# Varying an antibody Fv against a MIP18 family-like protein

The target is a MIP18 family-like domain-containing protein from the archaeal class Thermococci; the sequence shown may be one domain of it. The site considered here is largely helical, with strand and loop residues alongside.

Target sequence: MKVYMPDREWPEHYRAVLEELAKITDPITGGDILDSGVVAGLEVTEDTLKVWLNFESHAEYNITGESAIAYSKIIGDIMERFALVKFENVYVYDLKNNPVGVFENRGRYRAEDLEGD

Starting Fv: VH: QVQLVQSGAEVKKPGASVKVSCKASGYTTLWDFYNWMRQAPGQGLEWMGWIFTYKGTTTYADKFQGRVTFTLDTSISTAYMELSRLRSDDTAVYYCARFKHIHSTLVLDKWGQGTLVTVSS VL: DVVMTQSPLSLPVTLGQPASISCRSSQSLVDKNGLNNLHWYLQKPGQSPQLLIYLASRRFWGVPDRFSGSGSGTDFTLKISRVEAEDVGVYYCMQNLKYPLTFGQGTKLEIK

Backbone model:
């Protein structure tokens, strides 16, 4: 995991991903998920994106209420933006490395695995 | 594609409890909600709450707080709804449904077939 | 709780004619993304509810284009351009912006 920091110098392929992540709104704050502190880190390879999310970034909510719904939307938005668009594999983790979102294009399923656009 | 298969119809007496199962087949997610709704005969839909698969945590609609319990058995992809201290006005079809993410919202796209619970003396 | 009010509650329609169903919410359903979190379901006789329209105006997969949704904020409309026999059932609006999830009372569509 490469830790996200606002002023960190990033390689070009990381910057391209971060620009797309910045378009995803945090439903709790109304700002983007980079500014709200929800994105803790990422790893980018040619075919695989991994994103780590900080579910405790909002002290106002816990994982069981409105924050759980908001993070479900964020996970879904990450999948819609990146799976089969740029990456064959997309993984989303919590800070304990538990997988909370998984997409793998192993030749078994195509765009239909995400159900929608 | 997820399919949700519920347990069969039940007949109960007032004061008893009922436990309805909802088994997911096909692809399952690590971050999902089993929602429970009910519909009394000839009446509209009423949301009862959900159980969240990631942490097994629950949210109950106020009307059912204290009488309903949701549980999970993740090893068999099955959610349960138990309603206690049954009354005749608990006679209804009970549905489970899971959220689908689409365009930054969560919709109830797949519903179980429903489970009729009849409460009569 | 967000109260969802449908009108009419009973809607007899001549086959092939248009139908219109109104849904009004007690609070705005616009989220921080500017999306209207209002969805329409059809429950055909003896069946589970099925999603027709999500986010006020978007048709779900497999829904015929004779169904359309419109509206924003607190006022929403479902329209059927030409009613067919298979459209018989109870139509519900539902909101998922605030919890608890709440449904309208339902509009029963019948063929005259």
């Amino acid at each position: 995991m490469k830790v996200y920091m606002p002023d960190r110098e990033w390689p070009e392929h990381y910057r391209a991903v971060l620009e797309e992540l910045a378009k995803i709104t945090d439903p709790i704050t109304g700002g983007d998920i980079l500014d709200s502190g929800v994105v803790a880190g990422l790893e980018v390879t040619e075919d695989t994106l991994k994103v780590w999310l900080n579910f405790e970034s909002h002290a106002e909510y816990n994982i069981t209420g409105e924050s759980a719904i908001a993070y479900s939307k964020i996970i879904g938005d990450i999948m819609e933006r990146f799976a089969l668009v740029k990456f064959e594999n997309v993984y989303v983790y919590d800070l304990k490395n538990n997988p909370v979102g998984v997409f793998e294009n192993r030749g078994r399923y195509r765009a239909e695995d995400l159900e929608g656009d | 594609q997820v399919q949700l298969v519920q347990s069969g119809a039940e007949v109960k007496k007032p004061g008893a409890s009922v436990k309805v199962s909802c088994k997911a087949s096909g692809y399952t997610t690590l971050w999902d909600f089993y929602n429970w709704m009910r519909q009394a005969p000839g009446q509209g839909l009423e949301w009862m709450g959900w159980i969240f698969t990631y942490k097994g945590t629950t949210t109950y609609a106020d009307k059912f707080q204290g009488r309903v319990t949701f549980t999970l058995d993740t090893s068999i992809s099955t959610a349960y709804m138990e309603l206690s201290r049954l009354r005749s006005d608990d006679t209804a079809v009970y549905y489970c449904a899971r959220f689908k993410h689409i365009h930054s919202t969560l919709v109830l796209d797949k519903w179980g077939q429903g489970t009729l619970v009849t409460v009569s003396s | 709780d967000v109260v969802m009010t449908q009108s009419p509650l009973s809607l007899p329609v001549t086959l092939g004619q248009p139908a219109s169903i109104s849904c009004r919410s007690s609070q705005s359903l616009v989220d921080k993304n500017g999306l209207n979190n209002l969805h329409w379901y059809l429950q055909k006789p003896g069946q589970s509810p099925q999603l027709l329209i999500y986010l006020a105006s978007r048709r779900f997969w497999g829904v015929p284009d004779r169904f359309s949704g419109s509206g924003s904020g607190t006022d929403f409309t479902l329209k059927i351009s030409r009613v067919e026999a298979e459209d018989v059932g109870v139509y519900y609006c539902m909101q998922n912006l605030k919890y608890p999830l709440t449904f309208g009372q339902g509009t029963k569509l019948e063929i005259k």

All structures and binding outcomes here are computed predictions, with no affinity measurements behind them. Antibody residues are labelled heavy or light and numbered sequentially along each chain. Each mutant is built on, and compared with, the best design so far.

## Heavy K100L + S104G

Predicted binding is weaker with heavy K100L + S104G. In the starting CDR-H3, heavy K100 forms a salt bridge with target E115, and heavy S104 hydrogen-bonds to target D77. Neither replacement can supply these side-chain bonds, but the mutant cannot be placed reliably, and the responsible change is unclear. The starting design stays.

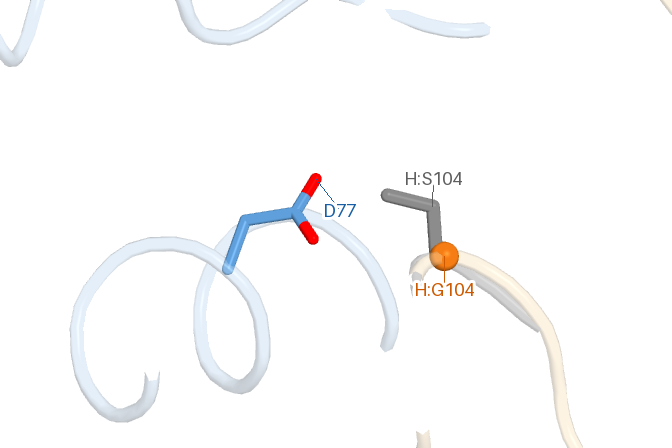
Heavy S104G is shown near target D77, with the old side chain gray, the new residue orange and the target blue. Dashes in these pictures mark polar contacts in a single prediction; the text follows the consensus of the predictions, so the two can differ.

## Heavy H103K + T105Y

Heavy H103K + T105Y comes out far behind in the prediction and is dropped. These CDR-H3 residues only graze the target beforehand, heavy H103 at target E80 and heavy T105 at target K73. Such faint contacts do not explain the loss, and the mutant yields no trustworthy complex to inspect.

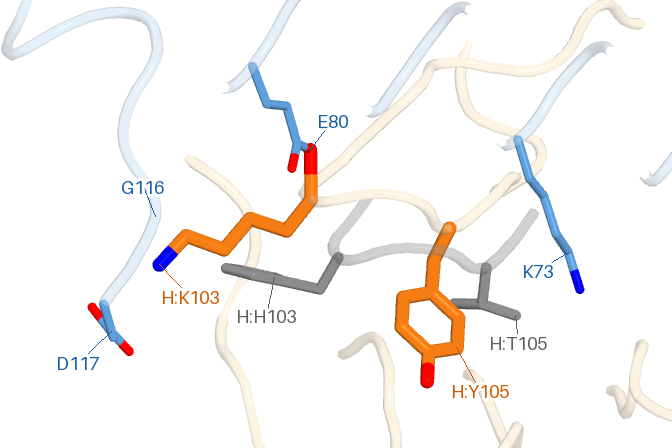
Heavy H103K + T105Y is shown with target K73, E80, G116 and D117.

## Heavy K55N + H101Y

The predicted effect of heavy K55N + H101Y is positive, and both changes are carried forward. In CDR-H2, lysine rests against target I63, whereas asparagine hydrogen-bonds to its backbone. In CDR-H3, tyrosine keeps histidine's packing against target K73, G76, D77 and E80, without its hydrogen bonds.

Elsewhere, heavy Y54 gains contact with target I63, heavy L30 leaves target P99 and V100, and heavy S104 loses its bond to target D77. The new backbone bond or the broader ring may outweigh these losses; the pair cannot tell us which.

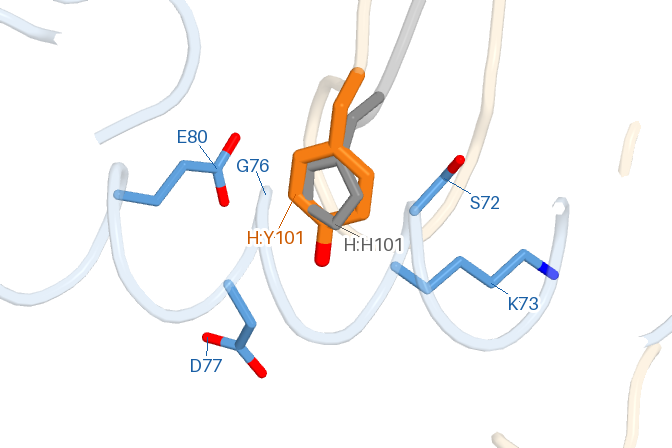
Heavy H101Y is shown among target S72, K73, G76, D77 and E80.

## Heavy W50Y

Heavy W50Y is about level by the score and is not adopted. In CDR-H2, tryptophan lies against target G65, while tyrosine hydrogen-bonds to that residue's backbone. Glycine leaves its backbone accessible, and either aromatic side chain seems able to use it.

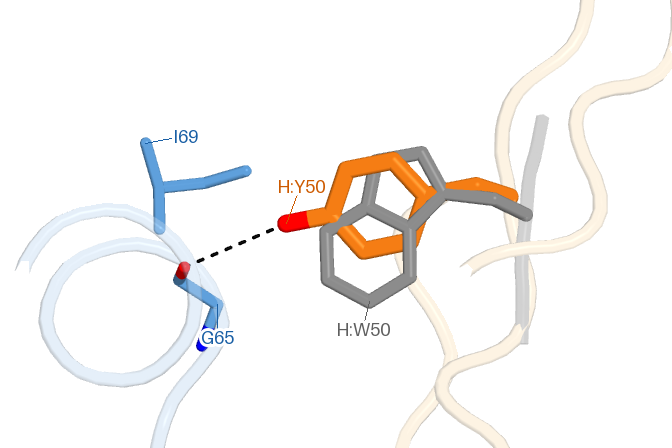
Heavy W50Y is shown beside target G65 and I69.

## Heavy T57D + Y101R

With heavy T57D + Y101R, predicted binding is far weaker, so neither is kept. Heavy T57 in CDR-H2 originally contacts target T64, and heavy Y101 covers the helix from target K73 to E80. Both changes put charge where neutral side chains pack, which may be costly despite the acidic residues near the arginine. The mutant's placement is too uncertain to check this.

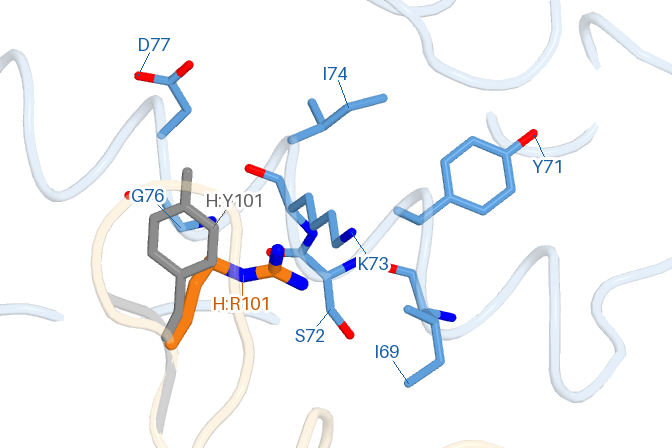
Heavy Y101R is laid onto the earlier design's pose, with target residues including K73, G76 and D77.

## Heavy W31A

Heavy W31A is far inferior by the score and is discarded. This CDR-H1 tryptophan nestles among target F55, I63, A68, Y71, S72, I75 and V100, and hydrogen-bonds to target S72. With alanine, no dependable binding arrangement emerges. A lone methyl group probably leaves this mostly hydrophobic pocket unfilled.

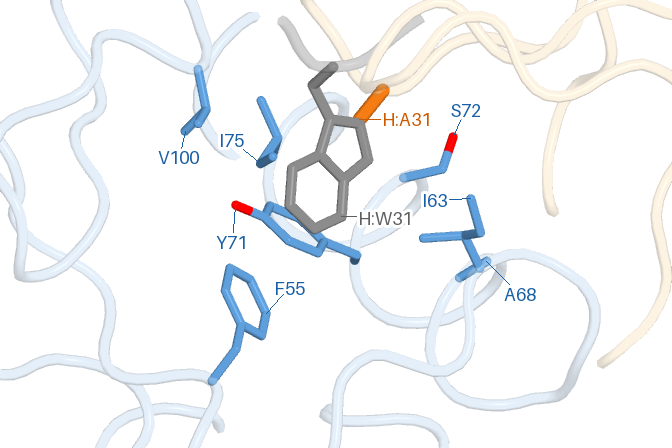
Heavy W31A is shown with target residues including F55, Y71, S72 and I75.

## Heavy W31Y + F33Y

The prediction puts heavy W31Y + F33Y far behind, and the pair is set aside. Beforehand, heavy W31 fills its pocket while its CDR-H1 neighbour F33 leans on target A68 and I69. The new contacts cannot be assigned with confidence. Both positions stay aromatic, so ring shape or the cost of burying a hydroxyl may matter.

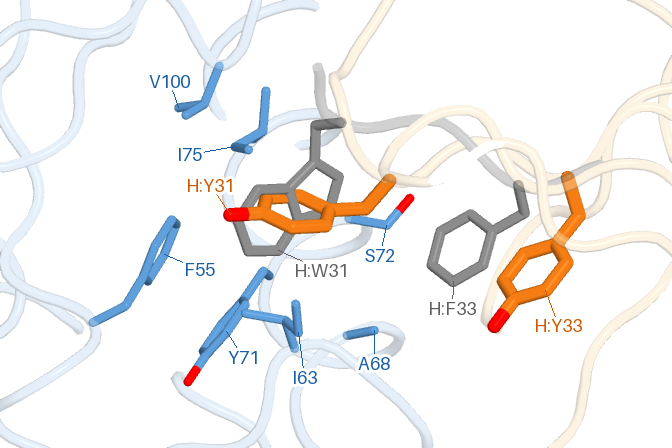
Heavy W31Y + F33Y is shown with target residues including F55, A68, Y71 and S72.

## Light Y54R

Light Y54R leaves predicted binding essentially unchanged and is not retained. The framework tyrosine brushes target E115 and G116, whereas arginine finds no lasting partner. Elsewhere, heavy Y54 gains packing against target D94, and light K32 bonds to the backbone of target P27. Placing a positive charge near a glutamate does not guarantee a salt bridge.

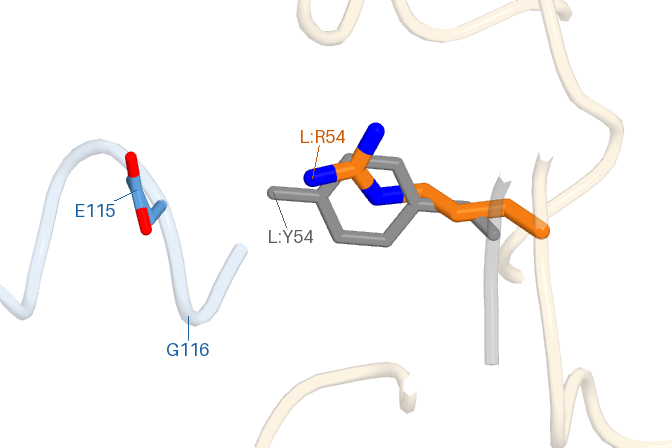
Light Y54R is shown near target E115 and G116.

## Heavy K100Y + Y101K

Heavy K100Y + Y101K has a negative predicted effect and is rejected. Heavy position 100 loses its contact with target E115 and its bond to the backbone of target E112. At heavy position 101, broad helix coverage gives way to a glancing contact with target S72. The Fv shifts, and heavy S104 regains its bond to target D77. The swap preserves CDR-H3's composition, suggesting that the placement of ring and charge matters.

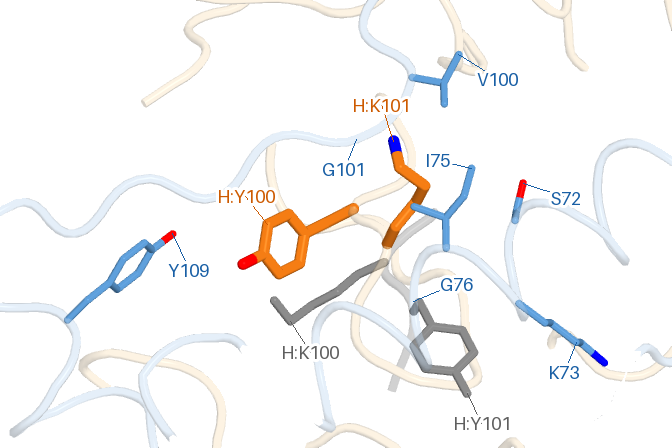
Heavy K100Y + Y101K is shown with target residues including S72, K73 and G76.

## Heavy W31S + light F60Y

Predicted binding is much weaker for heavy W31S + light F60Y, which goes no further. Light F60 in CDR-L2 only skims target E115, whereas heavy W31 is extensively engaged. No reliable complex results, but small, polar serine seems poorly suited to the hydrophobic pocket, in keeping with the alanine result.

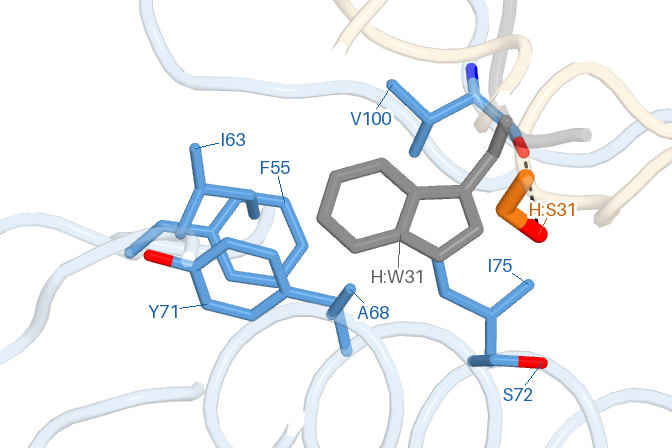
Heavy W31S is shown with target residues including F55, I63, Y71 and V100.

## Heavy W31F + H103R

By the score, heavy W31F + H103R is greatly inferior, and both changes are dropped. Phenylalanine is hydrophobic, but is smaller than tryptophan and cannot donate its hydrogen bond. Heavy H103 bonds to target E80 through its backbone; whether arginine keeps that bond is unknown, since the mutant's position is unresolved. Either change could contribute.

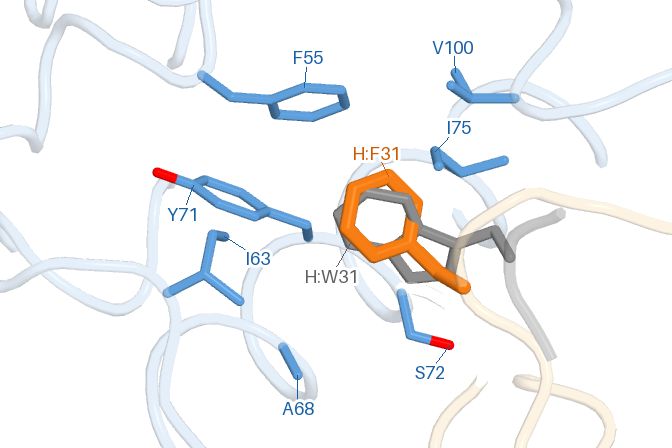
Heavy W31F is shown with target residues including F55, Y71, S72 and I75.

## Heavy W31V + F99L

The predicted effect of heavy W31V + F99L is strongly negative, so the best design so far stands. The pair removes both the pocket tryptophan and a CDR-H3 ring that meets target I69, leaving no credible modelled complex. Valine is probably too short for the pocket, although the leucine may add to the loss.

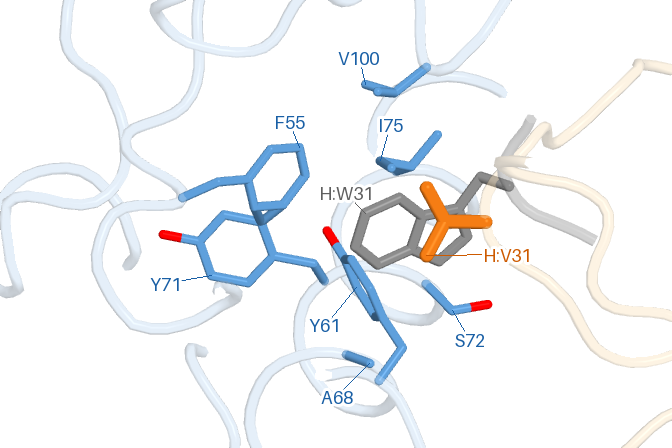
Heavy W31V is shown with target residues including F55, Y61, Y71 and I75.

## Heavy W50S

Heavy W50S falls far behind in the prediction and is not kept. Tryptophan's contact with target G65 disappears, serine makes no consistent replacement, and the Fv shifts. Given that tyrosine is tolerated, a large ring here may help to hold the binding orientation.

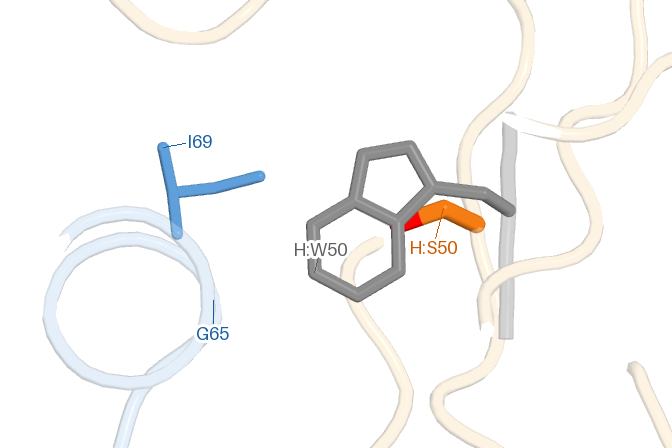
Heavy W50S is shown beside target G65 and I69.

## Heavy F52L

Heavy F52L is superior by the score and joins the best design so far. In CDR-H2, phenylalanine presses against target I63 and A68, while leucine only just reaches the latter. Meanwhile, heavy L30 settles onto target V100, G101 and V102.

Target S72 loses its bond to heavy W31 and its contact with heavy L106, and heavy N55 loses its bond to target I63. The smaller side chain may let CDR-H1 sit better against the target strand, enough to offset these losses.

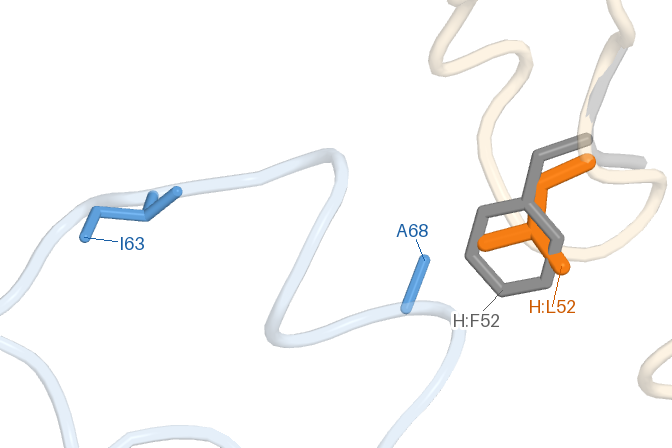
Heavy F52L is shown beside target I63 and A68.

## Heavy T29L + S104G

Predicted binding is stronger with heavy T29L + S104G, and both are kept. Heavy position 29 in CDR-H1 has no persistent target contact before or after, and heavy position 104 stays in faint contact with target K73. Nearby, heavy L106 gains packing against that lysine. The changed residues' own contacts do not explain the gain, though altered loop shape might. Heavy S104G also appears in the losing pair with heavy K100L, so its individual effect remains unknown.

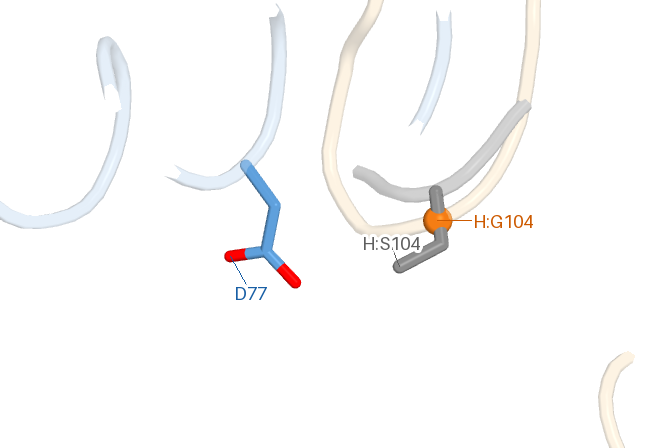
Heavy S104G is shown near target D77.

## The resulting design

The best design overall carries heavy T29L + F52L + K55N + H101Y + S104G. It comes out far ahead of the start in the prediction, with a confidently modelled interface.

Final Fv: VH: QVQLVQSGAEVKKPGASVKVSCKASGYTLLWDFYNWMRQAPGQGLEWMGWILTYNGTTTYADKFQGRVTFTLDTSISTAYMELSRLRSDDTAVYYCARFKYIHGTLVLDKWGQGTLVTVSS VL: DVVMTQSPLSLPVTLGQPASISCRSSQSLVDKNGLNNLHWYLQKPGQSPQLLIYLASRRFWGVPDRFSGSGSGTDFTLKISRVEAEDVGVYYCMQNLKYPLTFGQGTKLEIK

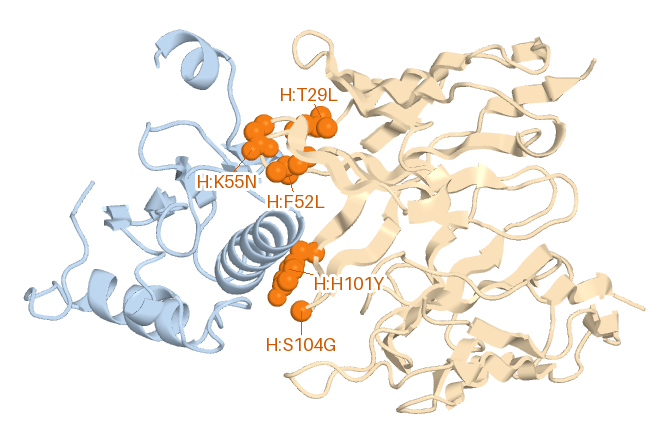
The whole final complex is shown with the target pale blue, the Fv pale orange and side chains that differ from the start as orange spheres.

## What this target wants from a binder

The predictions favor tryptophan at heavy position 31, filling the pocket around target F55, Y71 and I75 and, in the final model, bonding to the backbone of target A68. Every mutant replacing it fares far worse, though only alanine is tested alone. They also favor a large aromatic residue at heavy position 50, leucine over phenylalanine at heavy position 52, and probably a neutral ring at heavy position 101.

In the final model, heavy F33, W50 and L106 join light Y99 around target I69, and heavy L30 covers target P99 to V102. Hydrogen bonds link heavy Y54 to target D94, the heavy H103 backbone to target E80, and light K32 to the backbone of target P27.

The predictions argue against small side chains at heavy positions 31 and 50 and, from paired changes only, against positive charge at heavy position 101. Overall, they favor well-fitted hydrophobic and aromatic packing, even when individual hydrogen bonds are given up.